The starting design was a nanobody that sat against a DUF4249 family protein from Flavobacteriales, using all three CDR loops and part of its framework. Every structure and outcome here came from a computer model, and none was measured at the bench.

Target sequence: MNCNYIKNITTLGLALGVFTLTSCEPDDICLAEEAPFVTLKMYYPNSDTDLEDTIFYKAYVNDTLLIESGSNEKDLTVLNLPILTTENRTIKYILEQGSTYKTKFINGNDTVVTTHQAPQDIIYVNYQIDNKYNSKACGFGVFFKDATFTTSNNWIQNLEIVNTTIDDATSTNLNIFAEPRSY

Starting nanobody: QVQLVESGGGSVQPGESLRLSCQASGRDSLWLLMAWYRQAPGKQRELVARITVLGEIRYGDSAWGRFTISRDNTRNTVYLQMTSLNVEDTAVYYCNGFTGVASKKDPNPYYWGRGTQVTVSS

The predicted pose of the binder on its target:
Amino acid sequence: MNCNYIKNITTLGLALGVFTLTSCEPDDICLAEEAPFVTLKMYYPNSDTDLEDTIFYKAYVNDTLLIESGSNEKDLTVLNLPILTTENRTIKYILEQGSTYKTKFINGNDTVVTTHQAPQDIIYVNYQIDNKYNSKACGFGVFFKDATFTTSNNWIQNLEIVNTTIDDATSTNLNIFAEPRSY
Amino acid sequence: QVQLVESGGGSVQPGESLRLSCQASGRDSLWLLMAWYRQAPGKQRELVARITVLGEIRYGDSAWGRFTISRDNTRNTVYLQMTSLNVEDTAVYYCNGFTGVASKKDPNPYYWGRGTQVTVSS
């Protein structure tokens, strides 16, 4: 445990006023929540009102699928997207608003199947890498900095960049603004 | 309901090895990060190791060089292989999971197991 020395700037203010305020902070702990994820918060357009929706994603590097979201993620207001270093410093996410589903209509001897595609948007993330000594507990790490974000603006009406450093799942990188899916 | 269940704890002698497991259940979704923490009596909970769904690993100082974290994404299970154990490794070991999603109903995306005791004594 390292102690930060905080010098008391109030000299002679009290009879006991020569207190050195010593702050002991454990600066050698590597917290799990400091993992790099692209954090999205979702809102209705022109509003502070949280958007709750079912969102699925797939993550790609050079047209290769790396990972996709699981099932059963309903009514999300916050979504974290996994990221890793790539040669071209780019990762692509395809975000789907809900699921693709089919409906069936029987008309005499005919069966008509209609596919209802989930609305999709693409988010491209481009970043720079910063190899820094973070702390004794975390050592040297790879940080994602100076990130840029673009979207295809299909179901996402607007994308607001809040933070271009991708290093902490507890802070937001993007606010996205959309209406819930229309069925 | 979401659960993280640790197993593999127990009593061993110094120099011996243990393998801990943690199974996440109650959702079929992706666990973006799984981690091991430990807490010895009278001490703060500290990170032992963490691994993301994409395989990025970080170790705490106490685990460096002696412990190995791994995961099986198809079973939502994380493992901790501990070697060269000493008495200072005696603690409750906790599994931690991060789903990466939040809703109004479930605003906290972090989950904790109940812990498993590891005791190293001669």

Residues are numbered sequentially along each chain, not by an antibody scheme. The nanobody's CDR3 paired backbone to backbone with a target strand, at Thr77, Val78 and Asn80. Leucines and a valine from CDR1 and CDR2 covered a hydrophobic surface that included the target's Phe37, Ile67 and Pro82, while binder Arg27 formed a salt bridge with target Glu73. Below, substitutions are always in the binder, and the residues they touch belong to the target.

The first candidate changed tyrosine 110 to glutamine in CDR3, where the ring had rested against Glu33. Predicted binding was weaker than for the starting design. The glutamine only grazed Ala32 and Glu33, suggesting that a flexible amide could not replace the ring's broad surface.

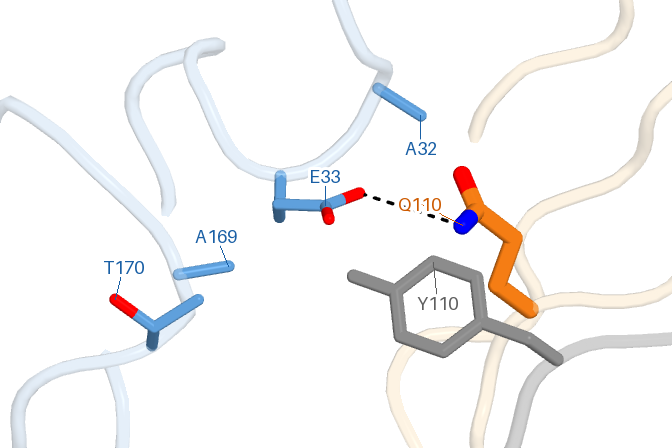
Tyrosine 110 to glutamine near Ala32 and Glu33, with the old side chain gray, the new one orange and target residues blue. These views use one predicted model apiece and draw its polar contacts as dashes; a bond that most other predictions lack is treated as absent in the text.

Next came threonine 52 to serine in CDR2, with phenylalanine 98 to leucine in CDR3. The threonine had brushed Phe37, and the phenylalanine had lain against Phe37, Asn80 and Ala169. Computed binding went down. Ser52 made no lasting contact, Leu98 kept only Phe37, and binder Gly100 lost a hydrogen bond to Asn80. Both side chains shrank, so either may have loosened the packing.

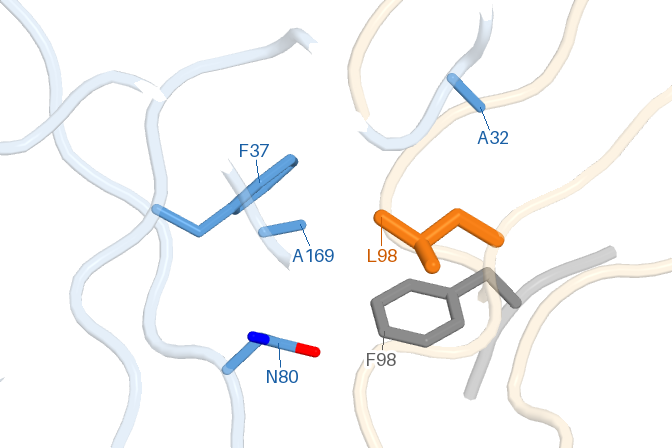
Phenylalanine 98 to leucine, with Phe37, Asn80 and Ala169.

Aspartate 28 to glutamate, in CDR1 at the fringe of Gly70 and Ser71, was paired with phenylalanine 98 to tyrosine. The pair was predicted to be harmful. Glu28 stayed peripheral. Tyr98 kept the old contacts, reached Ala32 and hydrogen-bonded to Asn80, but binder Tyr37 and Gly100 lost hydrogen bonds to Ala32 and Asn80, respectively. The added hydroxyl may have disturbed more than it supplied.

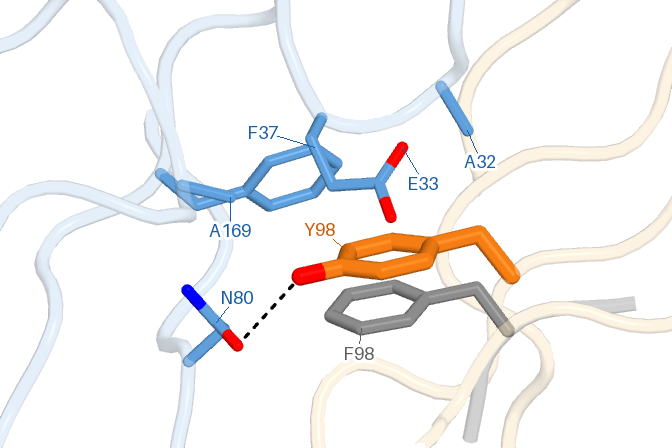
Phenylalanine 98 to tyrosine, among Ala32, Phe37, Asn80 and Ala169.

Another candidate combined alanine 102 to phenylalanine with tyrosine 110 to asparagine, beside Glu33. The alanine had paired its backbone with Thr77 and Val78 and leaned on Val78. By the model, this variant was far less likely to bind, and it had no reliable placement. A ring might have crowded the paired strands, but losing Tyr110 could also have been responsible.

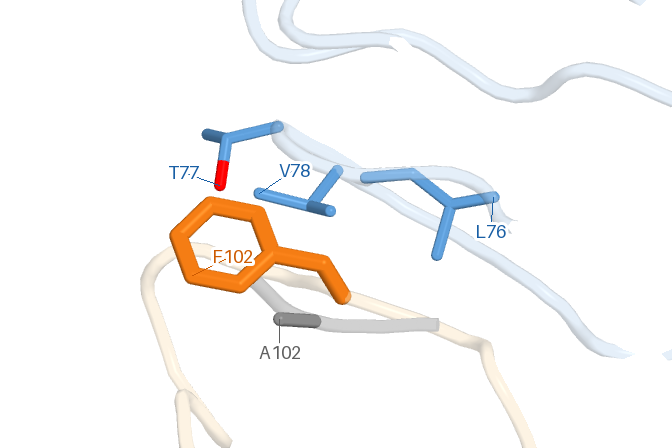
Alanine 102 to phenylalanine, overlaid on the earlier pose beside Thr77 and Val78.

Glutamate 56 to aspartate, at a CDR2 position without stable contact, came with glycine 100 to proline, whose backbone had hydrogen-bonded to Asn80. Computed binding fell sharply, leaving no trustworthy pose. Proline was the likelier cause, since it lacks the amide hydrogen used in strand pairing and restricts the backbone.

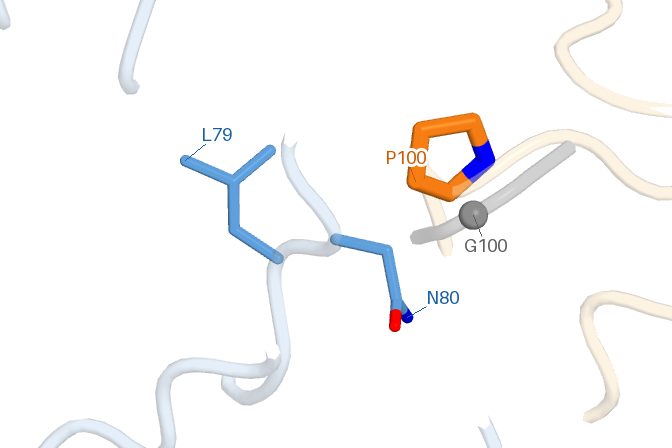
Glycine 100 to proline, overlaid on the earlier pose near Leu79 and Asn80.

Leucine 30 to glutamate altered a CDR1 residue that had sat against Ile67. This substitution alone made predicted binding much weaker, and the model could not settle on a complex. A carboxylate probably paid heavily for giving up water against a hydrophobic side chain.

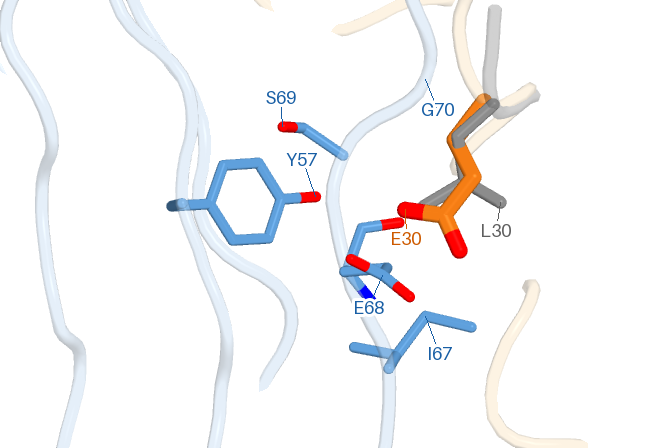
Leucine 30 to glutamate, overlaid on the earlier pose near Tyr57, Ile67 and Glu68.

Arginine 50 to leucine, at CDR2's contact with Ala35, was tried with alanine 102 to tyrosine in the strand pairing. Predicted binding weakened. The nanobody docked differently, with Leu50 on Phe140 and Tyr102 on Ala35 and Pro36. Position 102 had left its partner strand, perhaps because the ring did not fit there.

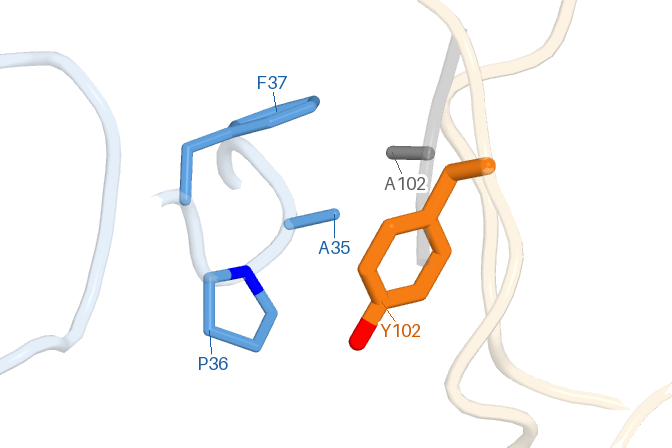
Alanine 102 to tyrosine near Ala35 and Pro36, with the old binder overlaid on the new pose.

Glycine 100 to serine and valine 101 to isoleucine changed neighbors that had bonded to Asn80 and touched Leu76, respectively. Together they were predicted to be very harmful, and no dependable pose emerged. Each added little bulk, so this stretch may have had no room to spare, or may have needed glycine's backbone freedom.

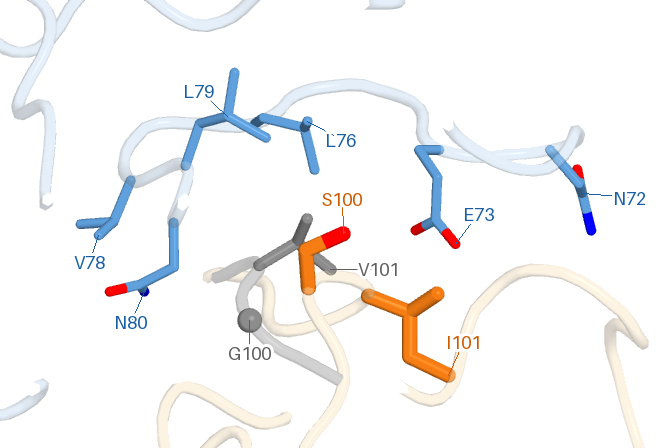
Glycine 100 to serine and valine 101 to isoleucine, overlaid on the earlier pose near Leu76 and Asn80.

Tyrosine 110 to glutamate again replaced the ring beside Glu33. The model judged binding far less likely and offered no convincing arrangement. Glutamine, similar in size but neutral, had cost less, which suggested repulsion from Glu33 on top of lost packing.

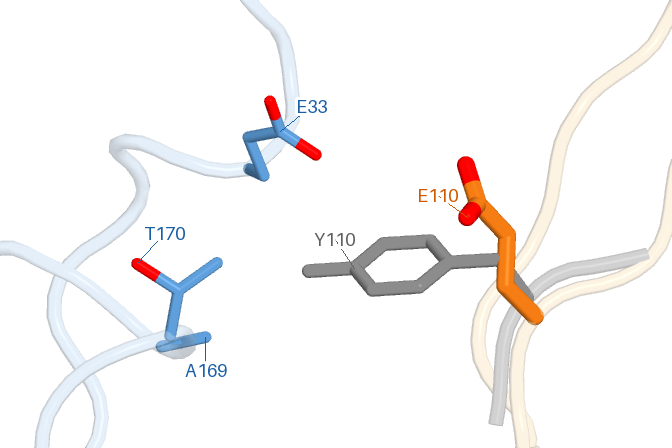
Tyrosine 110 to glutamate, overlaid on the earlier pose near Glu33.

Leucine 33 to alanine shortened a CDR1 side chain touching Ala32 and Phe37, while threonine 52 to valine replaced the residue skimming Phe37. Computed binding went up, and both were carried forward as the best design so far. Ala33 had no persistent contact, and Val52 lightly touched Ala35 and Phe37. Exchanging a hydroxyl for a methyl may have suited that nonpolar spot, though the contacts did little to explain the gain.

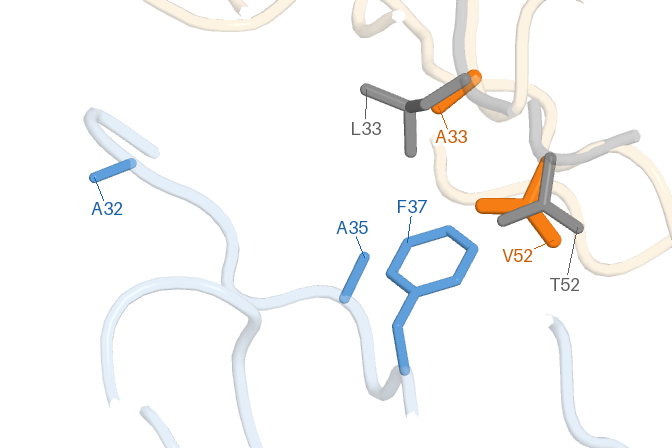
Leucine 33 to alanine and threonine 52 to valine, with Ala32, Ala35 and Phe37.

On that background, leucine 32 to serine was combined with alanine 102 to lysine, beside Thr77 and Val78. The CDR1 leucine had spanned Phe37, Asn80 and Pro82. Predicted binding was weaker. Ser32 retained only Phe37. Lys102 preserved the strand pairing, although it and binder Gly100 each lost another hydrogen bond. Reduced hydrophobic cover was a plausible cause, but the lysine could have contributed.

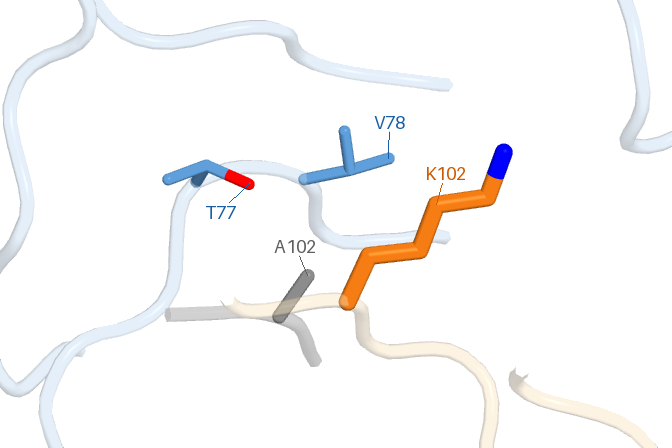
Alanine 102 to lysine, beside Thr77 and Val78.

Aspartate 28 to serine, at the edge of Asn72, accompanied alanine 102 to glycine, which removed the methyl resting on Val78. The pair was predicted to be harmless, with no clear gain, and was not kept. Ser28 remained marginal, and Gly102 held all the backbone hydrogen bonds, which apparently mattered more than the methyl.

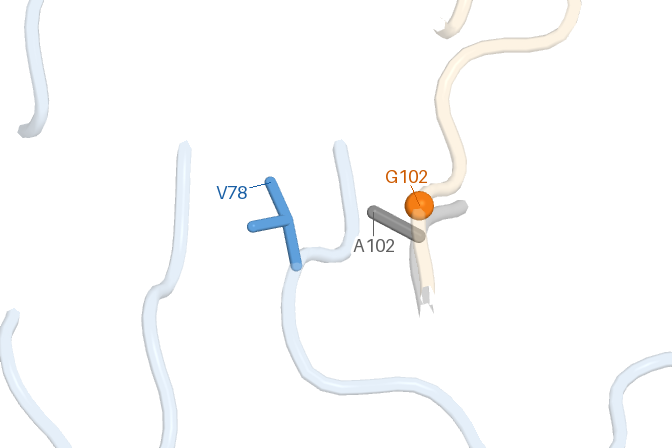
Alanine 102 to glycine, next to Val78.

Glycine 55 to glutamine, at a CDR2 position with no regular partner, was tested with alanine 102 to serine, against Thr77 and Val78. Predicted binding was stronger, making this the best design so far. Gln55 hydrogen-bonded to the backbone of Pro36 and Ile83 and touched Pro36 and Thr85. Ser102 kept alanine's contacts, and framework Tyr37 gained contacts with Cys30 and Leu31. The glutamine's reach was a likely explanation, but neither substitution was tested alone.

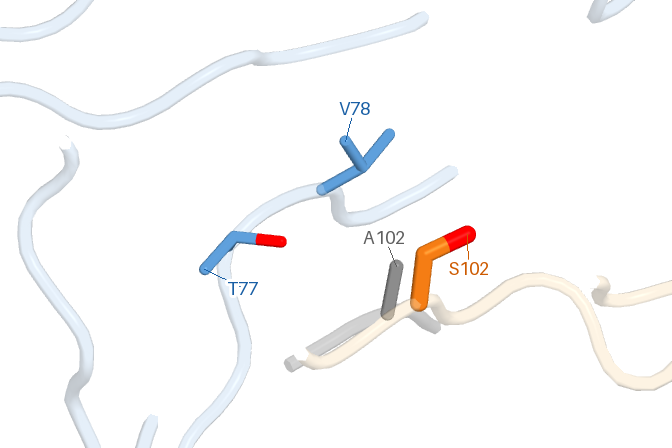
Alanine 102 to serine, beside Thr77 and Val78.

Leucine 54 to lysine and glutamine 55 to serine followed. The leucine had covered Leu66, Ile67, Pro82 and Leu84 and paired its backbone with Thr85, while the glutamine had bridged Pro36 and Ile83. Computed binding dropped steeply, with no credible pose. The lysine probably brought charge into a hydrophobic patch, and serine may have been too short to bridge.

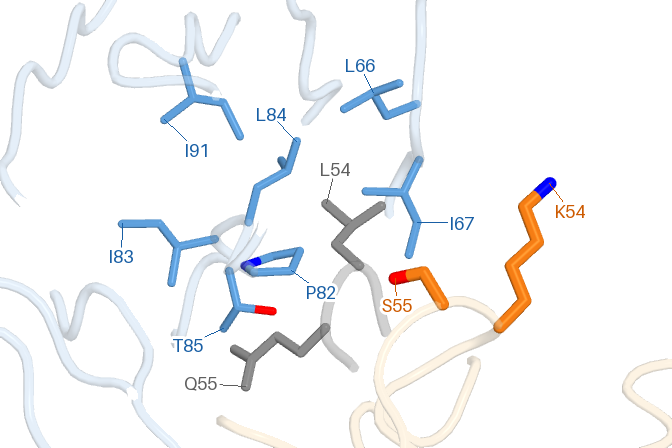
Leucine 54 to lysine and glutamine 55 to serine, overlaid on the earlier pose near Ile67, Pro82, Ile83 and Leu84.

Alanine 33 to leucine restored the original residue where alanine had made no consistent contact. It was predicted to be helpful and was kept. Leu33 settled against Ala32, and binder Ser29 and Gln44 gained contacts with Gly70 and Asp27, although binder Tyr37 lost hydrogen bonds to Leu31 and Ala32. Leucine presumably filled a gap, which suggested that the earlier paired gain had come from Val52.

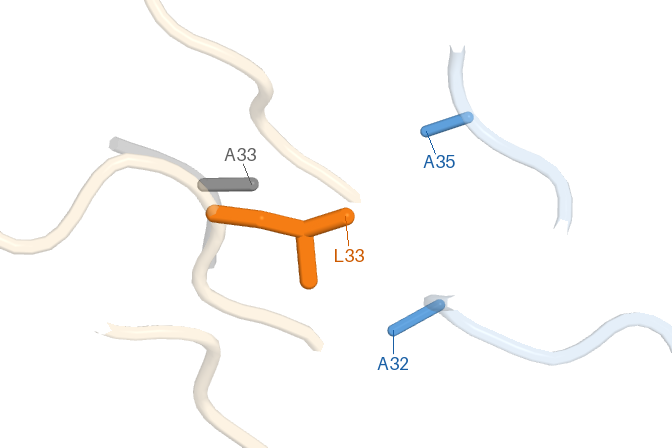
Alanine 33 to leucine, with Ala32 and Ala35.

That candidate was the best overall. It carried threonine 52 to valine, glycine 55 to glutamine and alanine 102 to serine, with a confidently modelled interface and much stronger predicted binding than the start.

Final nanobody: QVQLVESGGGSVQPGESLRLSCQASGRDSLWLLMAWYRQAPGKQRELVARIVVLQEIRYGDSAWGRFTISRDNTRNTVYLQMTSLNVEDTAVYYCNGFTGVSSKKDPNPYYWGRGTQVTVSS

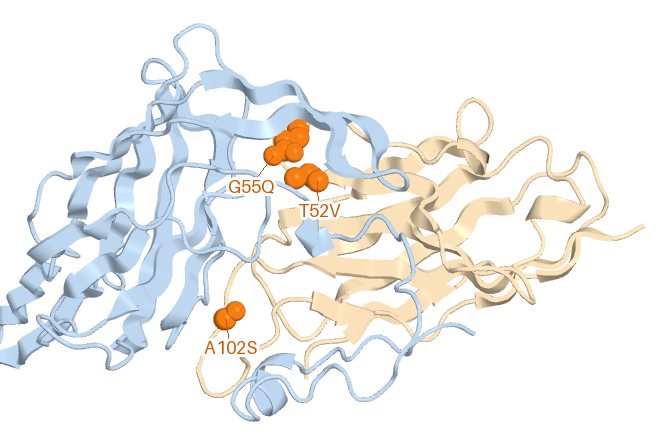
The final complex, with the target pale blue, the binder pale orange and side chains differing from the start as orange spheres.

For this target, the predictions favored a CDR3 that paired with Thr77, Val78 and Asn80, using glycine at binder position 100, valine at 101 and a small residue at 102. They favored hydrophobic cover over the target's Ala32, Phe37, Ile67 and Pro82, supplied by leucines at 30, 32, 33 and 54, valines at 52 and 53, and phenylalanine at 98. The best model also placed glutamine at 55 to reach the target's backbone, tyrosine at 110 against Glu33, and Arg27 and Lys104 opposite the target's Glu73 and Glu52. The predictions disfavored charge on the hydrophobic surface and an acid beside Glu33. With less certainty, because those substitutions came in pairs, they also argued against replacing Gly100 or putting an aromatic ring at 102.